# Fitting a minibinder to a Cysteiniphilum nuclease domain

A tryptophan, with its broad double ring, marks one end of a binding site that runs across several helices to an exposed strand. The target is a PD-(D/E)XK nuclease domain-containing protein from Cysteiniphilum, and the binder is a 94-residue miniprotein. Nothing here has been tested at the bench: all structures and binding effects are model predictions.

Target: MTCRRYKALYAAIPYQWYSNNPLQDYDGYYCSVIYSYFVALGYAVTAEDATALGRIDISVVIPNNKVLIFEFKVALDKDVSHAALHQIQARNYKEKFLHLTLPIFAVGVSFNKRTRAVNGFCLERVSN

Starting binder: MSELAKAILALVERYEEELAEAEEEFAELREEIEEEGGEEEEEELEELENAREEVRLFLRNRTSFAIIEAMAEYSPGNGIIEYQPKAGGDDWTQ

Folding the sequences together gives this model.
């Protein structure tokens, strides 16, 4: 079928984009995009990363480089990235990673439910 | 131009190239379906359009996350940095 042929032509698109992703139980589609990007680069990605004050949506540790702490929020035709960033700060998620002595960035990401695309993000360095 | 701006421009250029290549391939596939015709033509065209939209969405979201990584790499370390891709379009500059 023509449709299956085009999927083969775009084999560089991660398999997880079109199949059951192990992270779908966590935040479904939205987490799979980040998971696919960072896993393809060979980085350590943890979904539902537990801390004393809550669960981080996704944490990414790039060895000898930096830590990214992601929180996602979904809304209809509005940017809720600042609310997502505020949750990372309010829950002090950086504390889990301070022992690594790497730069730590908090990243709030807004997805538009209508378009299924990122419609805003904001980033703050939260370590020294 | 700053290193962050250079990195973002390179990522957007790569996105535009990949998108243009994908659109060319989907246009060729559409022509093939239309040339063959048949009773399943409408269903095949609908499936092709759905797949085209999924590929466009993947490329756009992947680019958003690549830009996030560039912002983390080249950020000066002050305050909150924001980025808001325009809705519905491919315009990444604001």
């Amino acid at each position: 079928m023509t449709c299956r042929r085009y999927k083969a032509l775009y084999a560089a698109i991660p398999y997880q984009w079109y199949s059951n992703n192990p992270l779908q139980d966590y935040d479904g589609y939205y987490c799979s995009v980040i998971y696919s990007y960072f896993v393809a680069l060979g980085y350590a990605v943890t979904a539902e990363d537990a801390t004393a004050l809550g669960r981080i949506d996704i944490s990414v540790v790039i060895p000898n480089n930096k830590v990214l702490i992601f929180e996602f929020k979904v809304a209809l035709d509005k940017d809720v990235s600042h609310a997502a960033l505020h949750q990372i700060q309010a829950r002090n998620y950086k504390e889990k990673f301070l022992h690594l002595t790497l730069p730590i960035f908090a990243v709030g990401v807004s997805f538009n439910k209508r378009t299924r695309a990122v419609n805003g993000f904001c980033l703050e360095r939260v370590s020294n | 131009m700053s290193e962050l701006a250079k990195a973002i421009l390179a990522l957007v250029e790569r996105y535009e190239e990949e998108l243009a290549e994908a659109e060319e391939e989907f246009a060729e596939l559409r022509e093939e379906i239309e040339e063959e015709g048949g009773e399943e033509e409408e269903e095949e065209l609908e499936e092709l359009e759905n797949a085209r939209e999924e590929v466009r969405l993947f490329l756009r979201n992947r680019t958003s996350f690549a830009i996030i990584e560039a912002m983390a790499e080249y950020s000066p370390g002050n305050g909150i940095i924001e980025y808001q891709p325009k809705a519905g379009g491919d315009d990444w500059t604001q």

Each candidate is compared with the template, the best design so far. Edited residues belong to the binder, and the residues they touch belong to the target.

## 1. Positions 60, 62 and 72

Problem: On helix 2, Arg60 hydrogen-bonds to the Val118 backbone, Arg62 touches Tyr37, and Ala72 meets Lys66 and Phe105. What do p.Arg60Tyr, p.Arg62Lys and p.Ala72Ile do?

Solution: The candidate is predicted to bind more tightly and becomes the template. Tyr60 keeps the bond and adds Ala117, Lys62 stays on Tyr37, and Ile72 also reaches Leu68 and Leu123. Filling that hydrophobic patch plausibly helps, though the edits share the credit.

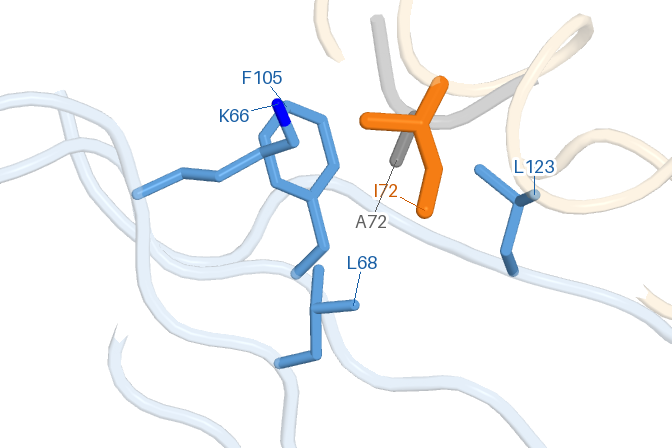
Here p.Ala72Ile appears with the old side chain gray, the new one orange, and target Lys66, Leu68, Phe105 and Leu123 blue. These views use one predicted model apiece and draw its polar contacts as dashes; the text counts only contacts that most of the models share.

## 2. Positions 57, 69 and 90

Problem: On helix 2, Leu57 rests on Arg116 and Ala117, while Glu69 hydrogen-bonds to Tyr37 and touches Phe38. Loop residue Asp90 has no lasting partner. How do p.Leu57Glu, p.Glu69Gly and p.Asp90Glu fare?

Solution: Predicted binding is much weaker. Glu57 forms a salt bridge with Arg116, but the binder's Glu54 loses its own. Gly69 and Glu90 make no stable contact, and glycine may also loosen the helix.

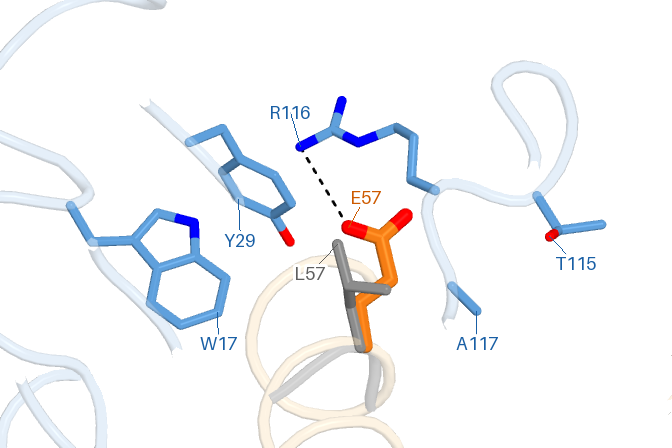
The edit p.Leu57Glu beside target Arg116 and Ala117.

## 3. Positions 61, 81 and 83

Problem: Asn61, on helix 2, hydrogen-bonds to the backbones of Arg116 and Val118. Strand residues Ile81 and Tyr83 pair with Leu123 and Phe121. What follows from p.Asn61Val, p.Ile81Met and p.Tyr83Leu?

Solution: The candidate is predicted to bind much more weakly, with no reliable placement on the target. Valine's side chain cannot hydrogen-bond as asparagine's does, making it a reasonable suspect.

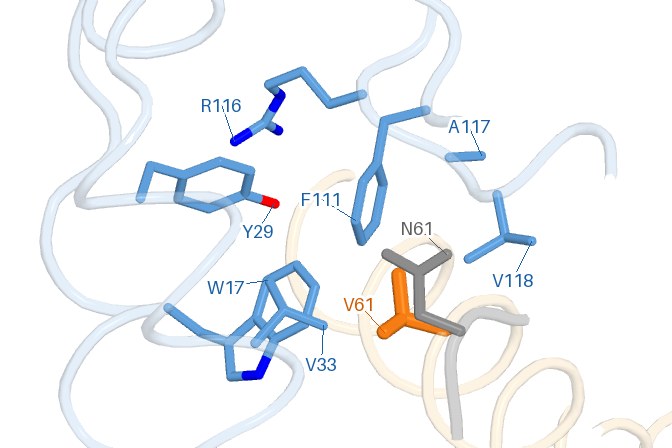
The edit p.Asn61Val, laid onto the template's pose, near target Trp17, Arg116 and Val118.

## 4. Positions 25, 57 and 69

Problem: Glu25, on helix 1, bridges to Arg5 and touches Leu9. Leu57 lies against Arg116 and Ala117, and Glu69 bonds to Tyr37. What about p.Glu25Gln, p.Leu57Tyr and p.Glu69Ala?

Solution: The model expects weaker binding. Gln25 keeps only Leu9, Tyr57 keeps only Arg116, and Ala69 just grazes Tyr37. Losing both a salt bridge and a hydrogen bond may account for it.

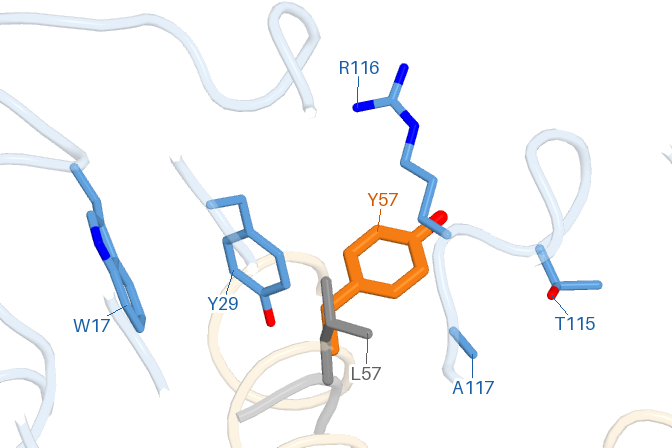
The edit p.Leu57Tyr near target Trp17, Arg116 and Ala117.

## 5. Positions 32, 72 and 78

Problem: Ile72 sits among Lys66, Leu68, Phe105 and Leu123. Glu32 on helix 1 brushes Thr2 and Arg5, and loop residue Asn78 brushes Glu124. Where do p.Glu32Ala, p.Ile72Glu and p.Asn78Gly lead?

Solution: Binding is predicted to be much weaker, and no trustworthy pose emerges. A charge in the largely hydrophobic patch around position 72 is the likeliest cause, even with Lys66 nearby.

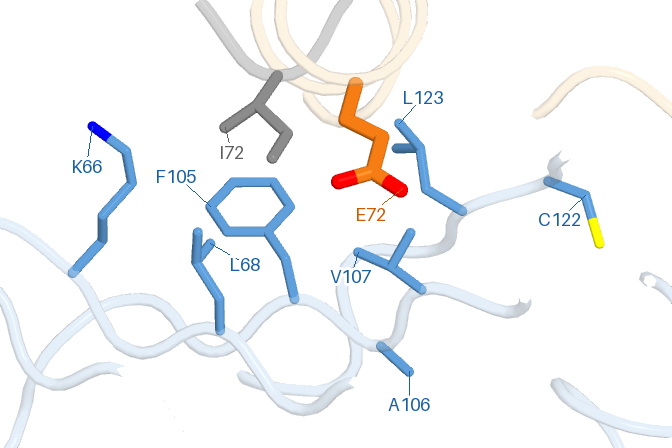
The edit p.Ile72Glu, laid onto the template's pose, among target Lys66, Leu68, Phe105 and Leu123.

## 6. Positions 57, 64 and 65

Problem: Along helix 2, Leu57 touches Arg116 and Ala117, Ser64 touches Val118, and Phe65 contacts Ile34, Tyr37, Val109 and Val118. What comes of p.Leu57Met, p.Ser64Ile and p.Phe65Val?

Solution: This candidate is predicted to bind more weakly. Met57 trades Ala117 for Tyr29, and Ile64 adds Phe121. Val65 gains Phe38 but loses Val109 and Val118, suggesting it is too short to span the pocket.

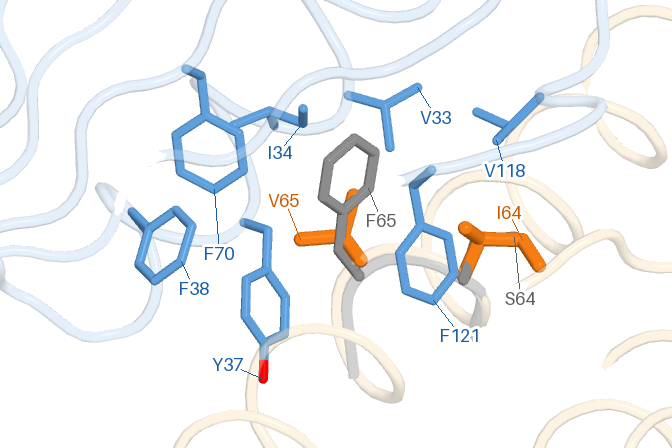
The edits p.Phe65Val and p.Ser64Ile with target Ile34, Tyr37, Val118 and Phe121.

## 7. Positions 64, 80 and 83

Problem: Ser64 faces Val118, loop residue Ile80 lies on Leu85 and Glu124, and Tyr83 pairs with Phe121. How does the binder respond to p.Ser64Leu, p.Ile80Val and p.Tyr83Leu?

Solution: Predicted binding weakens sharply. Val80 loses Leu85, while Leu64 and Leu83 keep their partners. The binder's Tyr60 loses its hydrogen bond and its Phe65 leaves Tyr37, so bulk at 64 may be displacing the helix.

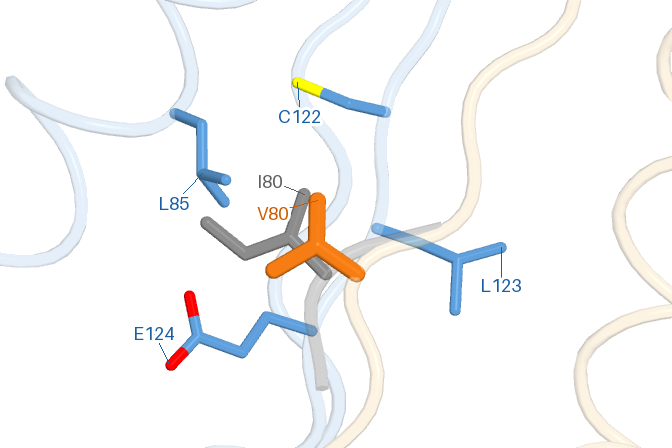
The edit p.Ile80Val near target Leu85 and Glu124.

## 8. Positions 51, 57 and 79

Problem: On helix 2, Ala51 touches Tyr10 and Leu57 touches Arg116 and Ala117. Loop residue Gly79 skims Leu123 and Glu124. What happens with p.Ala51Val, p.Leu57Met and p.Gly79Leu?

Solution: The candidate is predicted to bind much more weakly. Met57 contacts Trp17, Tyr29 and Arg116, but Val51 loses Tyr10 and Leu79 only skims Leu123. Larger side chains at 51 and 79 may disturb the fit.

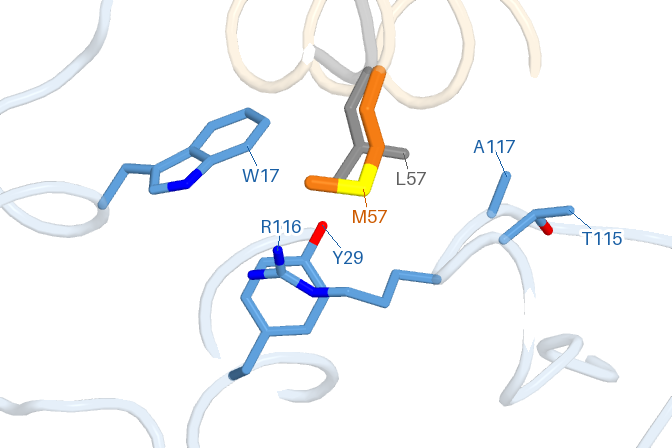
The edit p.Leu57Met with target Trp17, Tyr29 and Arg116.

## 9. Positions 36 and 64

Problem: Glu36, on helix 1, has no regular partner, and Ser64 meets Val118. What do p.Glu36Ala and p.Ser64Ala change?

Solution: Tighter binding is predicted, and this becomes the template. Ala36 stays clear of the target, Ala64 keeps Val118, and the binder's Ala66 gains a backbone hydrogen bond to Tyr37. Alanine favors helices and probably suits Val118 better than a hydroxyl does, though neither edit is tested alone.

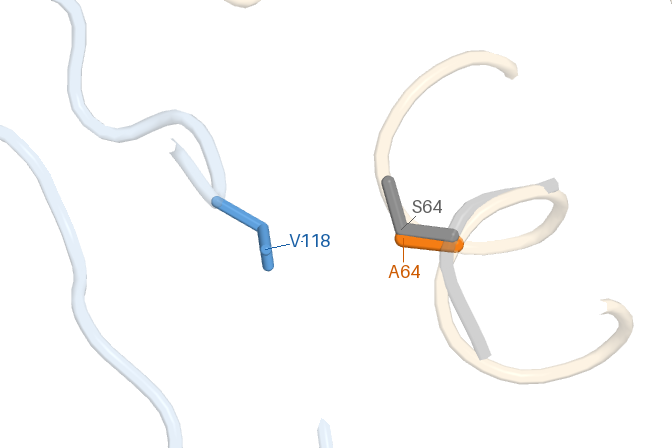
The edit p.Ser64Ala against target Val118.

## 10. Positions 71, 83 and 90

Problem: Met71 on helix 2 and Tyr83 on the strand both touch Phe121, while Asp90 lacks a partner. What is the effect of p.Met71Tyr, p.Tyr83Leu and p.Asp90Ile?

Solution: The candidate is predicted to bind more tightly and takes over as template. Tyr71 and Leu83 keep Phe121, and Ile90 remains unengaged. The binder's Trp92 now joins them on Phe121, so the gain may come from better enclosure of that ring.

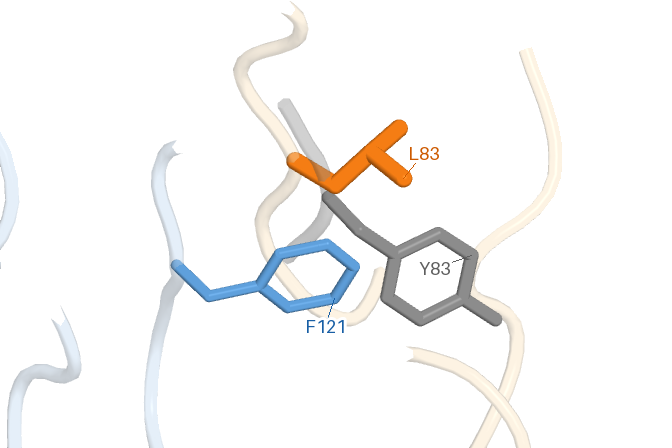
The edit p.Tyr83Leu beside target Phe121.

## 11. Positions 57, 81 and 85

Problem: Leu57 contacts Arg116 and Ala117, Ile81 pairs with Leu123, and loop residue Pro85 touches Asn119. How do p.Leu57His, p.Ile81Asp and p.Pro85Ala perform?

Solution: Much weaker binding is expected. His57 keeps only Arg116, Asp81 stays paired, and Ala85 gains a backbone bond to Asn119. The binder's Phe58 loses Pro14 and Trp17. That loss, or a charge against hydrophobic Leu123, could explain the drop.

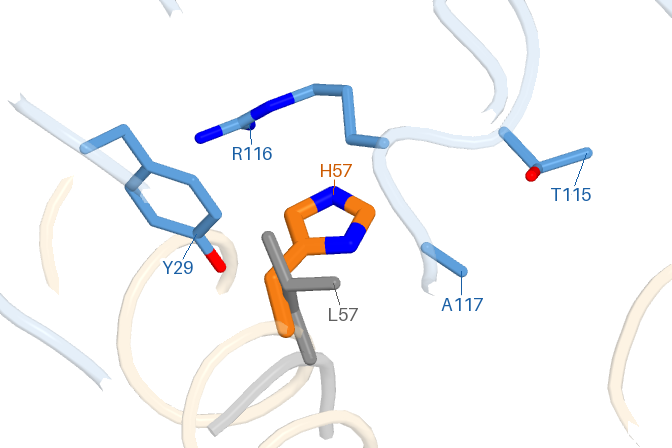
The edit p.Leu57His near target Arg116 and Ala117.

## 12. Positions 54, 57 and 60

Problem: On helix 2, Glu54 touches Tyr18, hydrogen-bonds to Ser19 and bridges to Arg116. Leu57 and Tyr60 share Ala117. What results from p.Glu54Ser, p.Leu57Phe and p.Tyr60Leu?

Solution: The model predicts much weaker binding. Ser54 swaps Ser19 and Arg116 for a bond to the Trp17 backbone, Phe57 keeps only Arg116, and Leu60 stays on Ala117. These contacts do not single out a cause.

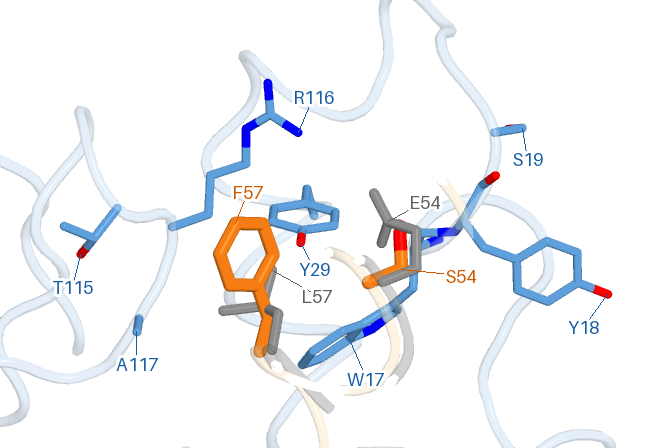
The edits p.Glu54Ser and p.Leu57Phe near target Trp17, Ser19 and Arg116.

## 13. Positions 29, 44 and 71

Problem: Leu29 on helix 1 touches Arg5 and Leu9. On helix 2, Glu44 has no stable contact and Tyr71 meets Phe121. What about p.Leu29Trp, p.Glu44Trp and p.Tyr71Met?

Solution: This one is predicted to bind much more weakly. Trp29 adds Tyr6, Trp44 finds Met1, and Met71 keeps Phe121. Beyond a lost hydrogen bond from the binder's Gln84 to Asp79, the contacts explain little.

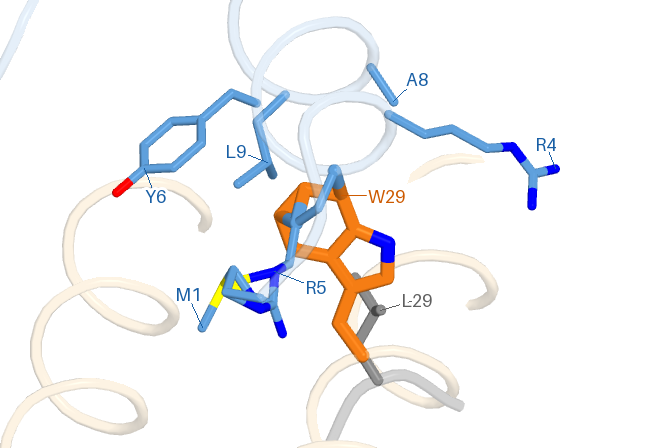
The edit p.Leu29Trp with target Arg5, Tyr6 and Leu9.

## 14. Positions 54 and 80

Problem: Glu54 bonds to Ser19 and Arg116, and Ile80 rests on Leu85 and Glu124. What do p.Glu54Asn and p.Ile80Val bring?

Solution: Predicted binding is about the same, and the template stays. Val80 keeps both partners, while Asn54 merely brushes Trp17, Tyr18 and Arg116. The polar network of Glu54 appears dispensable, perhaps because water competes for it.

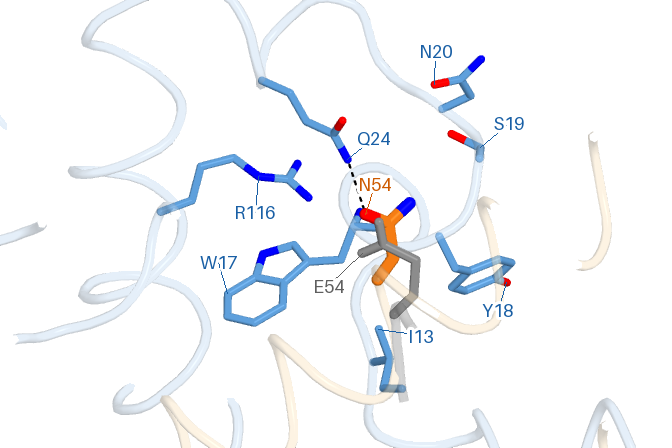
The edit p.Glu54Asn near target Trp17, Tyr18, Ser19 and Arg116.

## 15. Positions 47, 54 and 64

Problem: On helix 2, Glu47 touches Tyr6, Glu54 engages Ser19 and Arg116, and Ala64 faces Val118. How do p.Glu47Gln, p.Glu54Met and p.Ala64Ile turn out?

Solution: The candidate is predicted to bind more weakly. Gln47 loses Tyr6, Met54 lies on Trp17 and Tyr18, and Ile64 gains no partner. Candidate 14 tolerates losing Glu54's bonds, so crowding at 64 seems likelier.

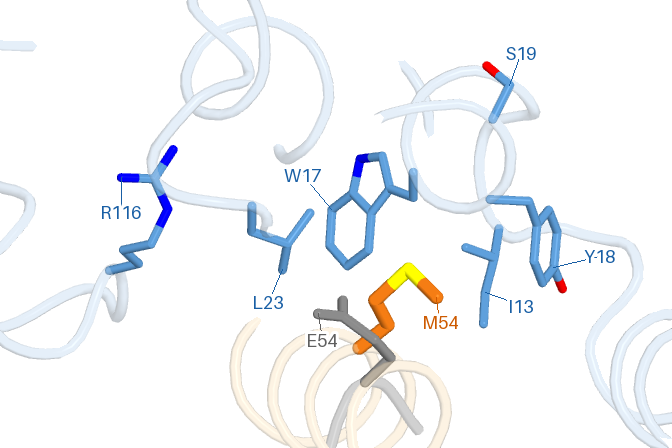
The edit p.Glu54Met with target Trp17 and Tyr18.

## 16. Positions 57 and 65

Problem: Leu57 touches Arg116 and Ala117. Phe65 nestles among Val33, Ile34, Tyr37, Val109, Phe111 and Val118. What follows p.Leu57Asp and p.Phe65Val?

Solution: Predicted binding is much weaker, with no dependable pose. Valine probably leaves the pocket underfilled, and aspartate replaces a hydrophobic contact with a charge. Either could contribute.

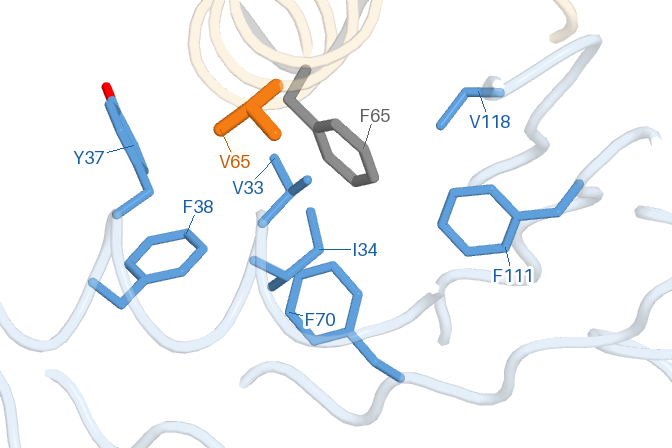
The edit p.Phe65Val among target Val33, Ile34, Tyr37, Phe111 and Val118.

## 17. Positions 57, 69 and 83

Problem: Leu57 meets Arg116 and Ala117, Glu69 bonds to Tyr37, and Leu83 pairs with Phe121. What do p.Leu57Ile, p.Glu69Gln and p.Leu83Phe do?

Solution: The candidate is predicted to bind about as tightly as the template, which is retained. Ile57 keeps only Arg116, and Phe83 stays paired. Gln69 preserves the Tyr37 bond and touches Phe38, suggesting that position 69 needs no charge.

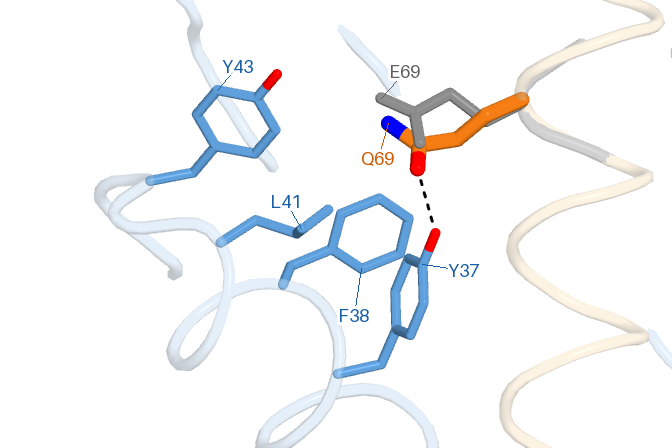
The edit p.Glu69Gln beside target Tyr37 and Phe38.

## 18. Positions 64, 71 and 80

Problem: Ala64 touches Val118, Tyr71 touches Phe121, and Ile80 contacts Leu85 and Glu124. Where do p.Ala64Thr, p.Tyr71Arg and p.Ile80Arg take the design?

Solution: Binding is predicted to weaken greatly. Arg80 gains Cys122 and a salt bridge to Glu124, and both Thr64 and Arg71 touch Phe121. The binder's Trp92 leaves that ring, however, so disrupted hydrophobic packing may outweigh the bridge.

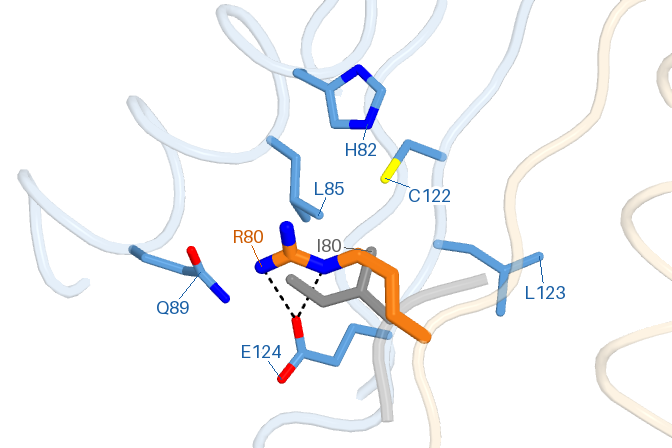
The edit p.Ile80Arg with target Leu85, Cys122 and Glu124.

## 19. Positions 68, 72 and 73

Problem: On helix 2, Ile68 touches Phe121, Ile72 contacts Lys66, Leu68, Phe105 and Leu123, and Glu73 bridges to Lys66. What comes of p.Ile68Ala, p.Ile72Val and p.Glu73Ala?

Solution: The prediction is weaker binding. Ala68 keeps Phe121, but Val72 loses both leucines and Ala73 loses the bridge. The shorter side chains probably leave this patch incompletely covered.

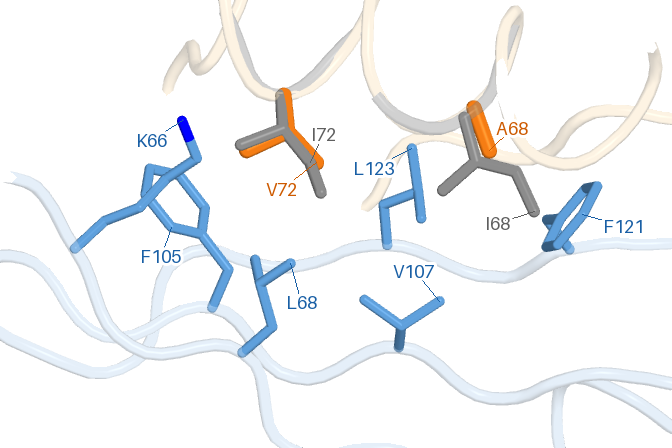
The edits p.Ile72Val and p.Ile68Ala near target Leu68, Phe105, Phe121 and Leu123.

## What this target wants

The best design is candidate 10, predicted to bind much more tightly than the start, with a confidently modelled interface. It carries p.Glu36Ala, p.Arg60Tyr, p.Arg62Lys, p.Ser64Ala, p.Met71Tyr, p.Ala72Ile, p.Tyr83Leu and p.Asp90Ile.

Final binder: MSELAKAILALVERYEEELAEAEEEFAELREEIEEAGGEEEEEELEELENAREEVRLFLYNKTAFAIIEAYIEYSPGNGIIELQPKAGGIDWTQ

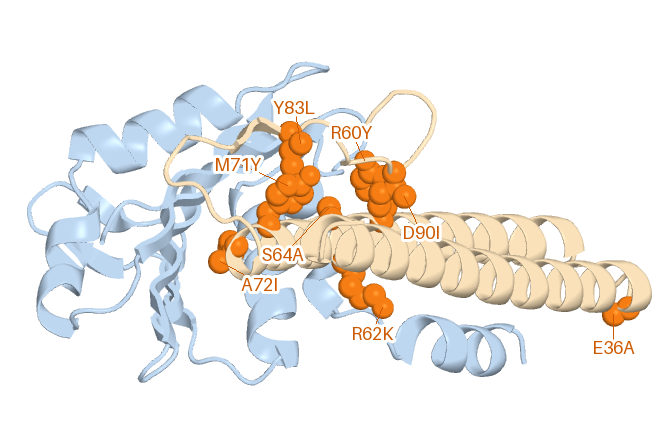
The final complex, with the target pale blue, the binder pale orange, and side chains changed from the start as orange spheres.

The predictions favor a helix with Phe65 in the pocket beside the target's Tyr37, Ile72 against Leu68 and Leu123, and a small Ala64 facing Val118. The binder's Phe58 covers the target's Trp17, and Asn61 bonds to the Arg116 and Val118 backbones. Leucine or isoleucine suits binder position 57, and glutamate or glutamine at 69 holds Tyr37.

Beside the helix, they favor a hydrophobic strand, with Ile81 and Leu83 pairing with the target's Leu123 and Phe121. The binder's Tyr71 and Trp92 help surround that phenylalanine.

Because edits come in groups, individual blame is an inference. Still, the predictions argue against bulk at binder position 64, valine at 61 or 65, and charges at 57, 71, 72 or 81. Extra contacts or a new salt bridge do not guarantee tighter predicted binding.